# Fitting an antibody Fv to TFB5

An antibody meeting this site on TFB5 faced a mixed chemical problem: leucines and isoleucines lay close beside lysine, aspartate and glutamate. Nonpolar surface generally rewards close packing, whereas charged groups are costly to bury without a partner. The target was subunit TFB5 of the general transcription and DNA repair factor IIH, from Eurotiomycetidae.

Target sequence: MPRAVRGLLIECDPSIKAMILKYDEERHDYIVEDLDDENHLVIKESQLQSLKARLDQDLDEKIMQLDDSESE

Starting Fv: VH: EVQLVESGGGLMRPGGSLKLSCAASGFTFSDADMSWVRQTPEKRLEWVAYIISGGALKYYADTEKGRFTISRDNAKNTLYLQLSSLKIEDTAMYYCVRSIGNGPDLGYWGQGTSVTVSS VL: DIKMTQSPSSMYASLGERVTFTCKASQDISSSVSWFQQRPGKSPKTLIYRASNFLDGVPSRFSGSGSGQDYSLTISSLEYEDMGVYFCLQDFSLPLTFGGGTKLELK

Modelled complex:
């Protein structure tokens, strides 16, 4: 019996979707299906925590970069 | 102490819209995953929506079929639920719920805000 | 979706009795179960998460157990303040799903 991959339909902004698509290019760890909708994506449910951690890290980095730019 | 205070409920007709708010205090709001859960007049509990701490990912229960939007403003320590195209079956007490850990579990509950939809 | 079944819908018990609530999942949920107490007129309160872990302030007379599909919440010696409805919830997979609840009334 083939092992089914449990998919989770998430909603996110287009910029976040673009980040997830980029993460997935390396090993295809995250995405089950890319829907024809800029605000939705089907991800592997087992990868939700890993995806969350990676997004949190990268968004914190981008916020710090913006703060540096604005201080000038 | 964790405190969650919901507001914005009321009496609505079918087809209306309403925005619920949840003011959070006693913890670092921006570190916490959040959910909305509702309790029907029959006392049945139904999970409605989930948003991760940074706000980047949202997940909705199928029963609302795209009519609700969860959002958060981490600068204001506030969670939101936009209810649109309201139906009689959306009548419920709506609770703001903070996760225990880094996931969609349910740890700390607010007081609730009542939404009644009737014609 | 994972279905959580609680039975019976209500129970009567006397002060000091041992009371056990049960909850059955439609599949193995690997102890990803939480238990909630809702006292009359109040919002739900989480007692137990991941089958047997306590949130702060939960009296020691409460305990959780189970594995696989079958889970239990036990009050070792019933007190007056324990009246209310008890719900289980699975957080093994989304969407989160609750049991129907069991109402506990004092004799």
């Amino acid at each position: 019996m083939p092992r089914a991959v449990r998919g989770l339909l998430i909603e996110c902004d287009p910029s976040i979707k673009a980040m997830i698509l980029k993460y997935d290019e390396e090993r295809h760890d995250y995405i089950v299906e890319d829907l024809d909708d800029e605000n939705h994506l089907v991800i592997k449910e087992s990868q939700l925590q890993s995806l969350k951690a990676r997004l949190d890290q990268d968004l914190d980095e981008k916020i710090m970069q913006l703060d540096d730019s604005e201080s000038e | 102490e964790v405190q969650l205070v919901e507001s914005g409920g009321g009496l609505m007709r079918p087809g209306g819209s309403l925005k619920l708010s949840c003011a959070a205090s006693g913890f670092t709001f921006s570190d916490a995953d959040m959910s909305w859960v509702r309790q029907t007049p029959e006392k049945r509990l139904e999970w409605v929506a989930y948003i991760i701490s940074g706000g980047a990912l949202k997940y909705y229960a199928d029963t609302e079929k795209g009519r609700f939007t969860i959002s958060r403003d981490n600068a204001k320590n506030t969670l939101y639920l936009q209810l649109s195209s309201l139906k009689i079956e959306d009548t419920a007490m709506y609770y703001c719920v903070r996760s225990i850990g880094n996931g969609p579990d349910l740890g700390y509950w607010g007081q609730g805000t009542s939404v009644t939809v009737s014609s | 979706d994972i279905k959580m079944t609680q039975s019976p819908s209500s129970m009567y018990a006397s002060l000091g009795e041992r009371v056990t609530f049960t909850c059955k999942a439609s599949q193995d949920i690997s102890s990803s179960v939480s238990w909630f107490q809702q006292r009359p007129g109040k919002s739900p309160k989480t007692l137990i998460y991941r089958a047997s872990n306590f949130l702060d302030g939960v009296p020691s007379r409460f305990s959780g157990s189970g594995s696989g599909q079958d889970y239990s919440l036990t009050i070792s010696s019933l007190e007056y303040e324990d009246m209310g409805v008890y719900f289980c919830l699975q957080d093994f997979s989304l969407p989160l799903t609750f049991g129907g609840g069991t109402k506990l009334e004092l004799k």

All structures and outcomes here were computed, and no binding was measured. Binder residues are labelled HC (heavy chain) or LC (light chain), and unlabelled residues belong to the target. Numbering runs sequentially along each chain rather than following an antibody scheme.

In the starting model, CDR-H2 lay against a target helix and strand. HC Asp33, in CDR-H1, formed a salt bridge with Lys52, CDR-H3 reached Gln49, and LC Leu94 met Leu8 and Glu45. Each step tested a mutation on the current lead, the best design up to that point.

## Step 1: HC Ser53 to Glu

HC Ser53 to Glu made the binder far inferior to the current lead in predicted binding. This CDR-H2 serine had only grazed Lys52 and Asp56, and the glutamate variant could not be placed reliably on the target. A longer, negative side chain may have crowded the helix or repelled Asp56.

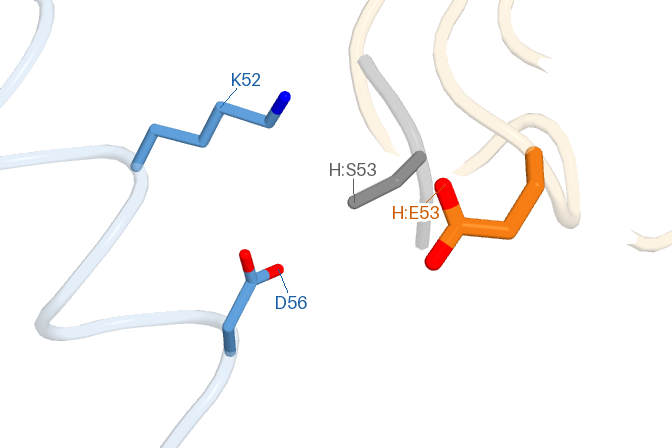
HC Ser53 to Glu near Lys52 and Asp56, with the old side chain gray, the new one orange and target residues blue. Each close-up shows one of several predicted models, with close polar atoms joined by dashes; a bond that most other predictions lack is treated as absent in the text.

## Step 2: HC Ser53 to Asp

The HC Ser53 to Asp variant was predicted to bind worse. Serine's light contacts again gave way to an uncertain binding mode. Shortening the acid did not rescue it, which suggested that a carboxylate near Asp56 was unwelcome despite the neighbouring Lys52.

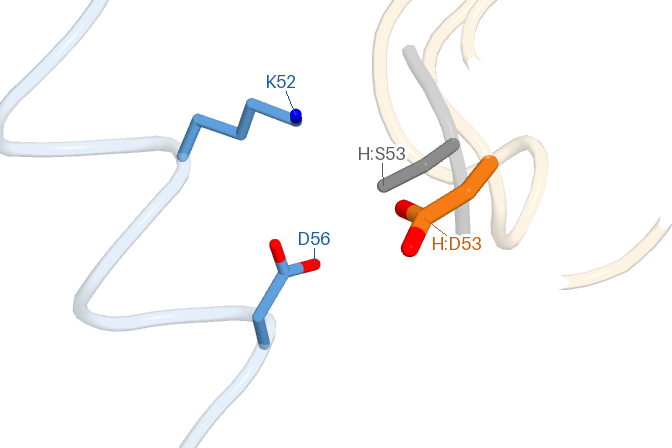
HC Ser53 to Asp, with Lys52 and Asp56.

## Step 3: HC Gly103 to Ala

With HC Gly103 changed to Ala, predicted affinity held steady. This CDR-H3 glycine had brushed Gln49 and Lys52, while alanine brushed only Gln49. A methyl group was apparently too small to add useful packing, and glycine stayed.

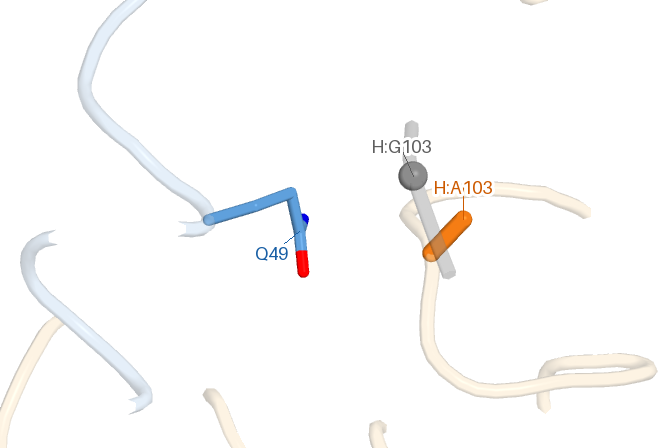
HC Gly103 to Ala, with Gln49.

## Step 4: HC Ala56 to Trp

HC Ala56 to Trp pushed predicted binding sharply downward. The alanine, in CDR-H2, had packed against Ile16, but tryptophan left no dependable model of the complex. A snug spot for a methyl group probably had no room for an indole.

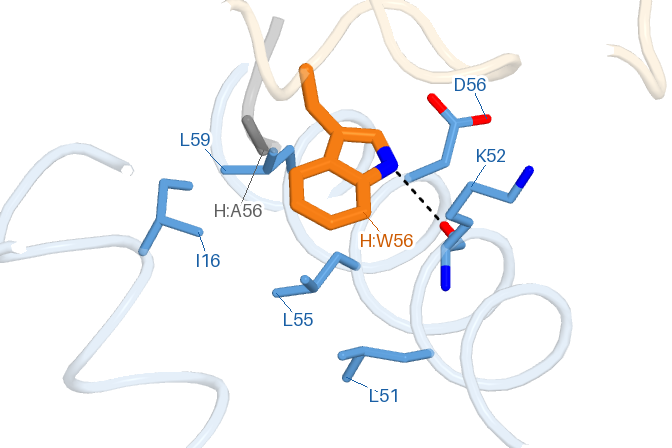
HC Ala56 to Trp, with Ile16, Leu55 and neighbouring target residues.

## Step 5: HC Leu57 to Trp

HC Leu57 to Trp left the binder inferior to the current lead in computed binding. This CDR-H2 leucine had nestled against Ile10, Leu51 and Leu55, spanning strand and helix. The variant's placement was uncertain, perhaps because the rigid ring, although hydrophobic, was the wrong shape for that patch.

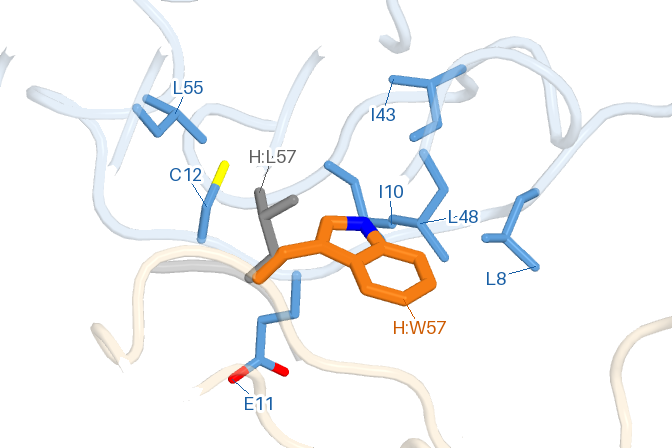
HC Leu57 to Trp, laid onto the earlier design's pose, with target residues including Ile10, Leu48 and Leu55.

## Step 6: HC Gly103 to Leu

The HC Gly103 to Leu variant was predicted to bind better, and it became the current lead. Where glycine and alanine had merely grazed Gln49, leucine packed against it. Glutamine has methylene groups below its polar tip, and leucine was plausibly long enough to cover them.

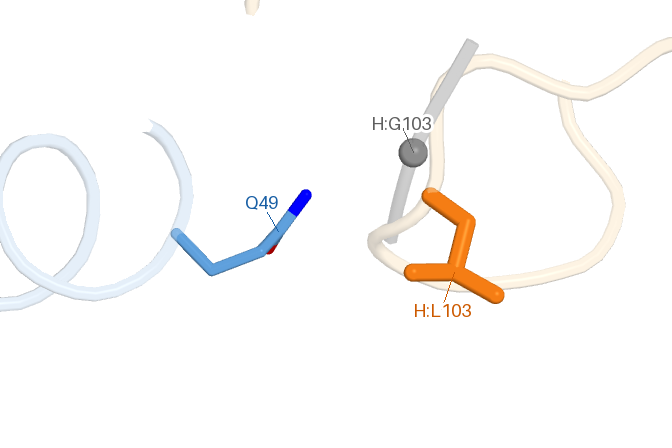
HC Gly103 to Leu, with Gln49.

## Step 7: HC Leu103 to Phe

When HC Leu103 was changed to Phe, predicted affinity fell, so leucine stayed. Both side chains packed against Gln49, and the contacts did not explain the difference. A flat ring may have fitted less comfortably than a branched aliphatic chain.

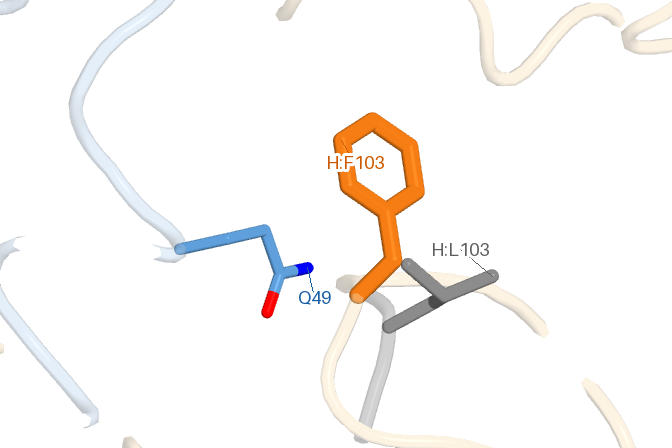
HC Leu103 to Phe, with Gln49.

## Step 8: HC Gly55 to Glu

HC Gly55 to Glu drove computed binding steeply downward. This CDR-H2 glycine had made no consistent target contact, yet its replacement left the complex poorly defined. Glycine permits backbone angles that other residues resist, so the loop may have needed it. Adding negative charge near an acidic target was another possible cause.

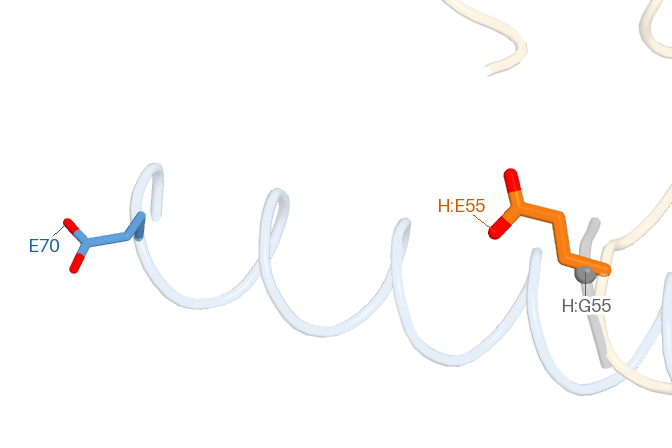
HC Gly55 to Glu, with Glu70.

## Step 9: HC Leu57 to Met

HC Leu57 to Met made the binder inferior to the current lead in predicted binding. Leucine had packed against Leu51 and Leu55 in that lead; methionine kept these partners and also reached Ile10 and Lys52. Wider contact thus did not account for the outcome. Taken with tryptophan, the result suggested that leucine's compact, branched shape mattered.

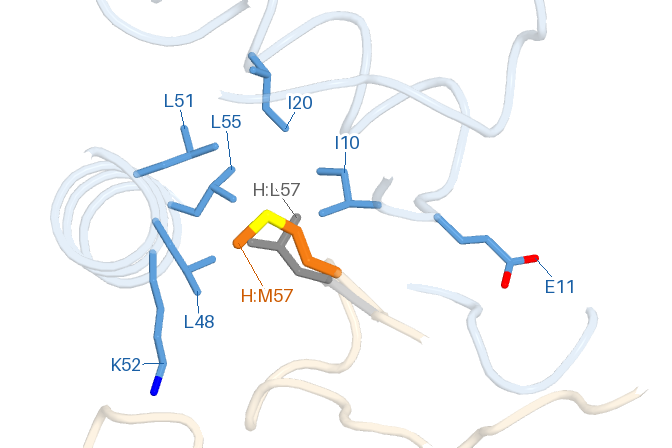
HC Leu57 to Met, with target residues including Ile10, Leu51, Lys52 and Leu55.

## Step 10: HC Gly54 to Lys

The HC Gly54 to Lys variant was modelled as binding better and became the current lead. Glycine had lacked a steady partner, whereas lysine extended from CDR-H2 to pack against Asp56 and form a salt bridge with Asp60. Positive charge plausibly suited this acidic stretch. Elsewhere, HC Ser53 gained a hydrogen bond to Asp56, HC Asp33 packed against Lys52, and HC Leu57 regained Ile10, so the benefit may have been spread across the interface.

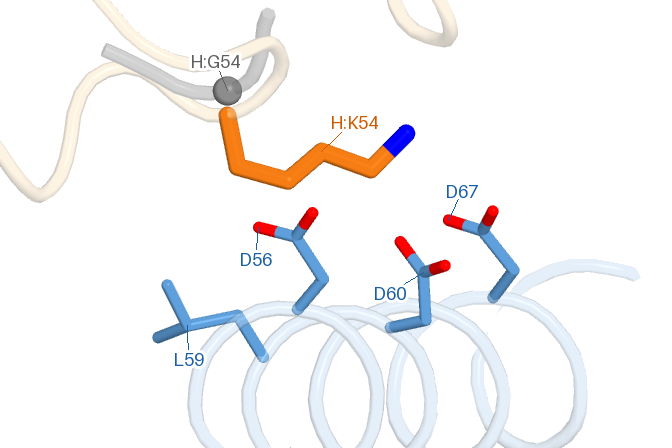
HC Gly54 to Lys, with Asp56, Leu59, Asp60 and Asp67.

## Step 11: HC Ser53 to Tyr

With HC Ser53 changed to Tyr, predicted affinity fell steeply. Tyrosine kept the hydrogen bond to Asp56 and added packing there. HC Tyr50 gained a hydrogen bond to Lys52, and HC Lys54 gained a salt bridge with Asp56 and packing on Leu59, while HC Asp33 lost its packing on Lys52. These shifts did not readily explain so large a drop. Every replacement tried here was bigger than serine, however, hinting at a size limit.

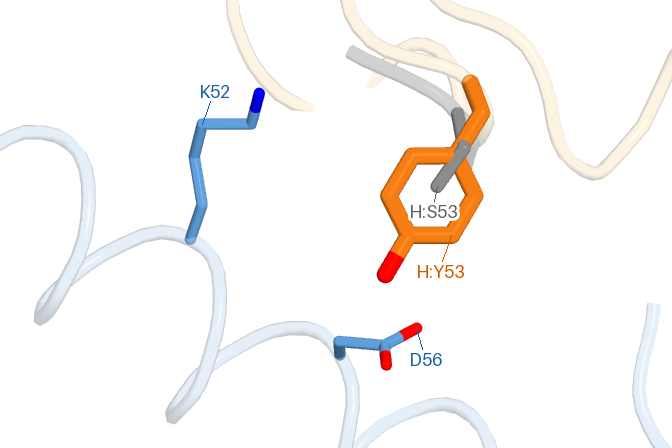
HC Ser53 to Tyr, with Lys52 and Asp56.

## Step 12: HC Asp33 to Tyr

HC Asp33 to Tyr sent predicted binding far downward. Aspartate had both packed against Lys52 and paired with its charge, and the tyrosine variant had no reliable placement. Trading that salt bridge for a bulky neutral ring probably removed an anchor.

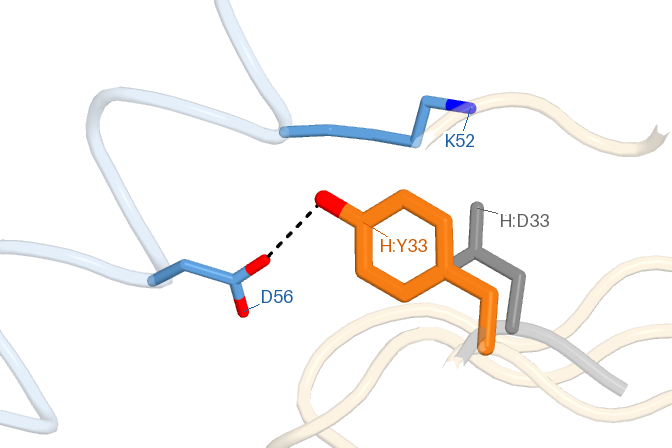
HC Asp33 to Tyr, with Lys52 and Asp56.

## Step 13: HC Tyr59 to Gln

HC Tyr59 to Gln left the binder far inferior to the current lead in computed binding. This CDR-H2 tyrosine had rested on Leu8 and Leu9 of the target strand. Glutamine packed against Ile10 instead, and a hydrogen bond from LC Ser93 to Glu45 disappeared. A polar amide was probably poor cover for this nonpolar surface.

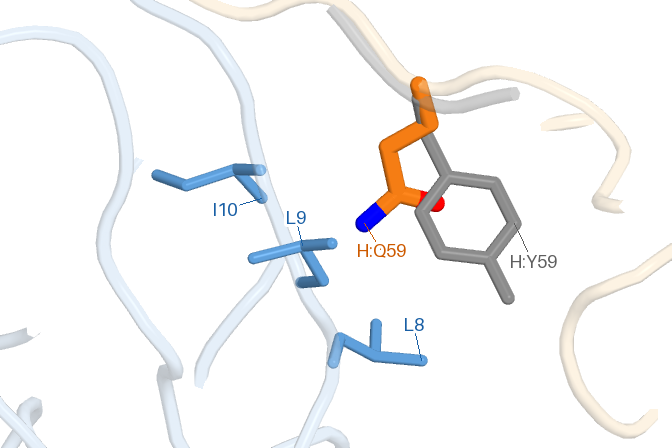
HC Tyr59 to Gln, with Leu8, Leu9 and Ile10.

## Step 14: HC Tyr59 to Ile

The HC Tyr59 to Ile variant was predicted to bind better and took over as the current lead. Isoleucine kept Leu8, gave up Leu9, and reached Ile10 and Leu48. HC Pro104 also gained packing on Leu48, although HC Ser53 lost its hydrogen bond to Asp56. A branched hydrocarbon seemed to fit between strand and helix better than either ring or amide.

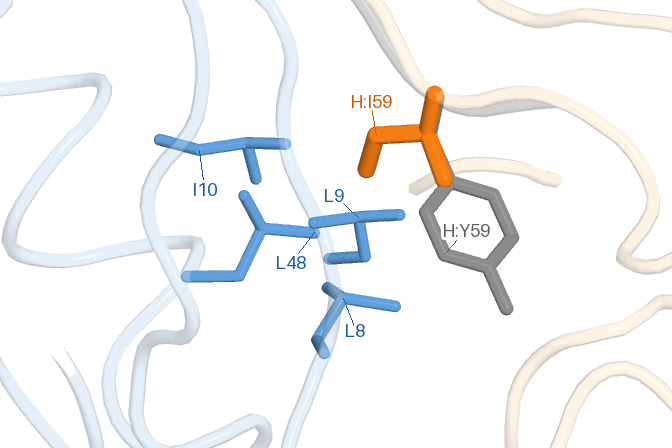
HC Tyr59 to Ile, with Leu8, Leu9, Ile10 and Leu48.

## Step 15: HC Lys54 to Ser

When HC Lys54 was changed to Ser, predicted affinity held steady, and lysine was retained. In this lead, lysine only skimmed Asp56, Leu59 and Asp60. Serine skimmed Asp56 and Leu59, and HC Leu57 lost its packing on Ile10. This qualified the reading of step 10: the charge appeared dispensable here, and replacing glycine may itself have helped by steadying the loop.

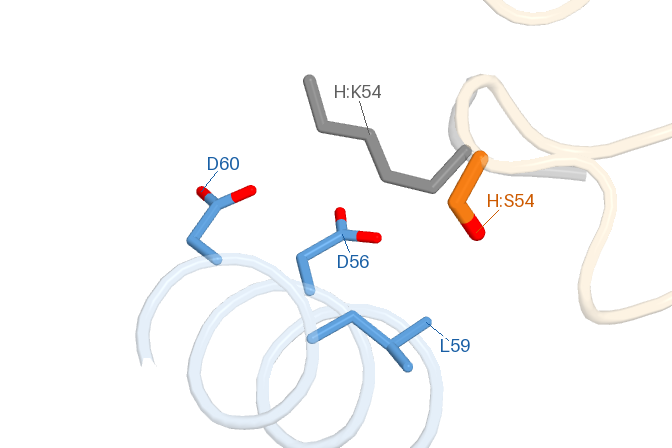
HC Lys54 to Ser, with Asp56, Leu59 and Asp60.

## Step 16: HC Ile52 to Thr

HC Ile52 to Thr pushed predicted binding upward, giving a new current lead. Both residues packed against Lys52 from CDR-H2, but the surroundings changed. HC Ser53 recovered its hydrogen bond to Asp56, HC Ala56 gained packing on Leu55, and HC Leu57 exchanged Ile10 for Lys52. The smaller, more polar threonine may have let the loop settle against the helix.

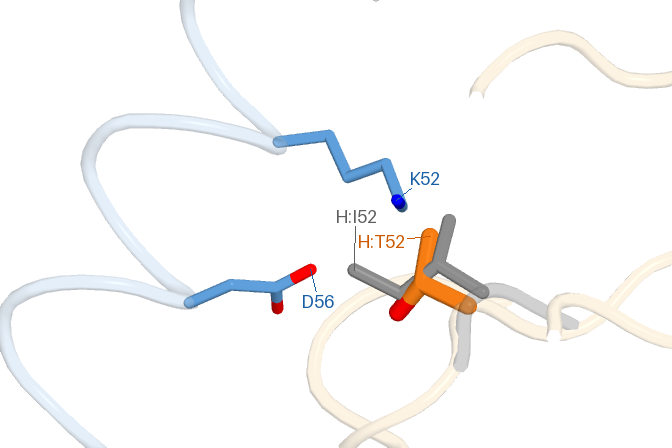
HC Ile52 to Thr, with Lys52 and Asp56.

## Step 17: HC Pro104 to Tyr

HC Pro104 to Tyr left the binder on par with the current lead in predicted binding, so proline stayed. This CDR-H3 proline had packed against Leu48, whereas tyrosine only brushed Glu45 and Leu48. HC Leu103 gained packing on Leu48 and Lys52, while HC Asp33 lost its packing on Lys52. The gains and losses may have cancelled.

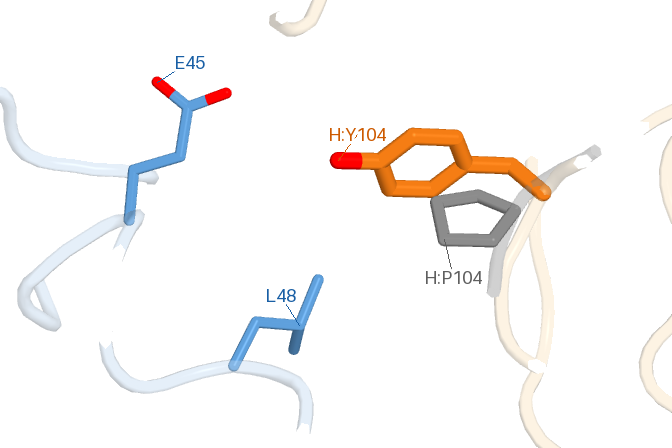
HC Pro104 to Tyr, with Glu45 and Leu48.

## The final design

The best design overall came from step 16 and carried HC Ile52 to Thr, HC Gly54 to Lys, HC Tyr59 to Ile and HC Gly103 to Leu. It was predicted to bind far better than the starting Fv, with a confidently modelled interface.

Final Fv: VH: EVQLVESGGGLMRPGGSLKLSCAASGFTFSDADMSWVRQTPEKRLEWVAYITSKGALKIYADTEKGRFTISRDNAKNTLYLQLSSLKIEDTAMYYCVRSIGNLPDLGYWGQGTSVTVSS VL: DIKMTQSPSSMYASLGERVTFTCKASQDISSSVSWFQQRPGKSPKTLIYRASNFLDGVPSRFSGSGSGQDYSLTISSLEYEDMGVYFCLQDFSLPLTFGGGTKLELK

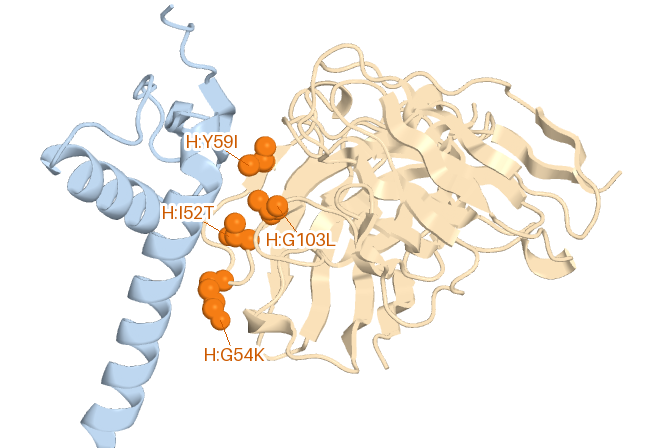
The whole final complex, with the target pale blue, the binder pale orange and side chains that differ from the start as orange spheres.

## What this target wanted from a binder

The predictions favored well-fitted aliphatic side chains on the nonpolar surface: HC Ile59 against Leu8, Ile10 and Leu48, HC Leu57 against Leu51, Lys52 and Leu55, and the small HC Ala56 against Ile16 and Leu55. In CDR-H3, they favored HC Leu103 on Gln49, while HC Pro104 on Leu48 could give way to tyrosine without clear effect.

Around the helix's charges, they favored the acidic HC Asp33 and the compact HC Thr52 at Lys52, with HC Ser53 as a small hydrogen-bond partner for Asp56. HC Lys54 paired with Asp60 in the final model, although serine had served about as well in an earlier lead.

Other contacts were modelled but never tested by mutation. HC Lys58 and HC Tyr60 hydrogen-bonded to Glu11, the former backbone to backbone, and HC Asn102 hydrogen-bonded to Lys52. LC Ser93 and the backbone of LC Leu94 engaged Arg6 and Glu45.

The predictions disfavored acids at HC positions 53 and 55, the aromatics tried at HC positions 33, 53, 56, 57 and 103, methionine at HC 57 and glutamine at HC 59. Overall, they favored side chains of matching size and shape over added bulk or a longer roster of contacts.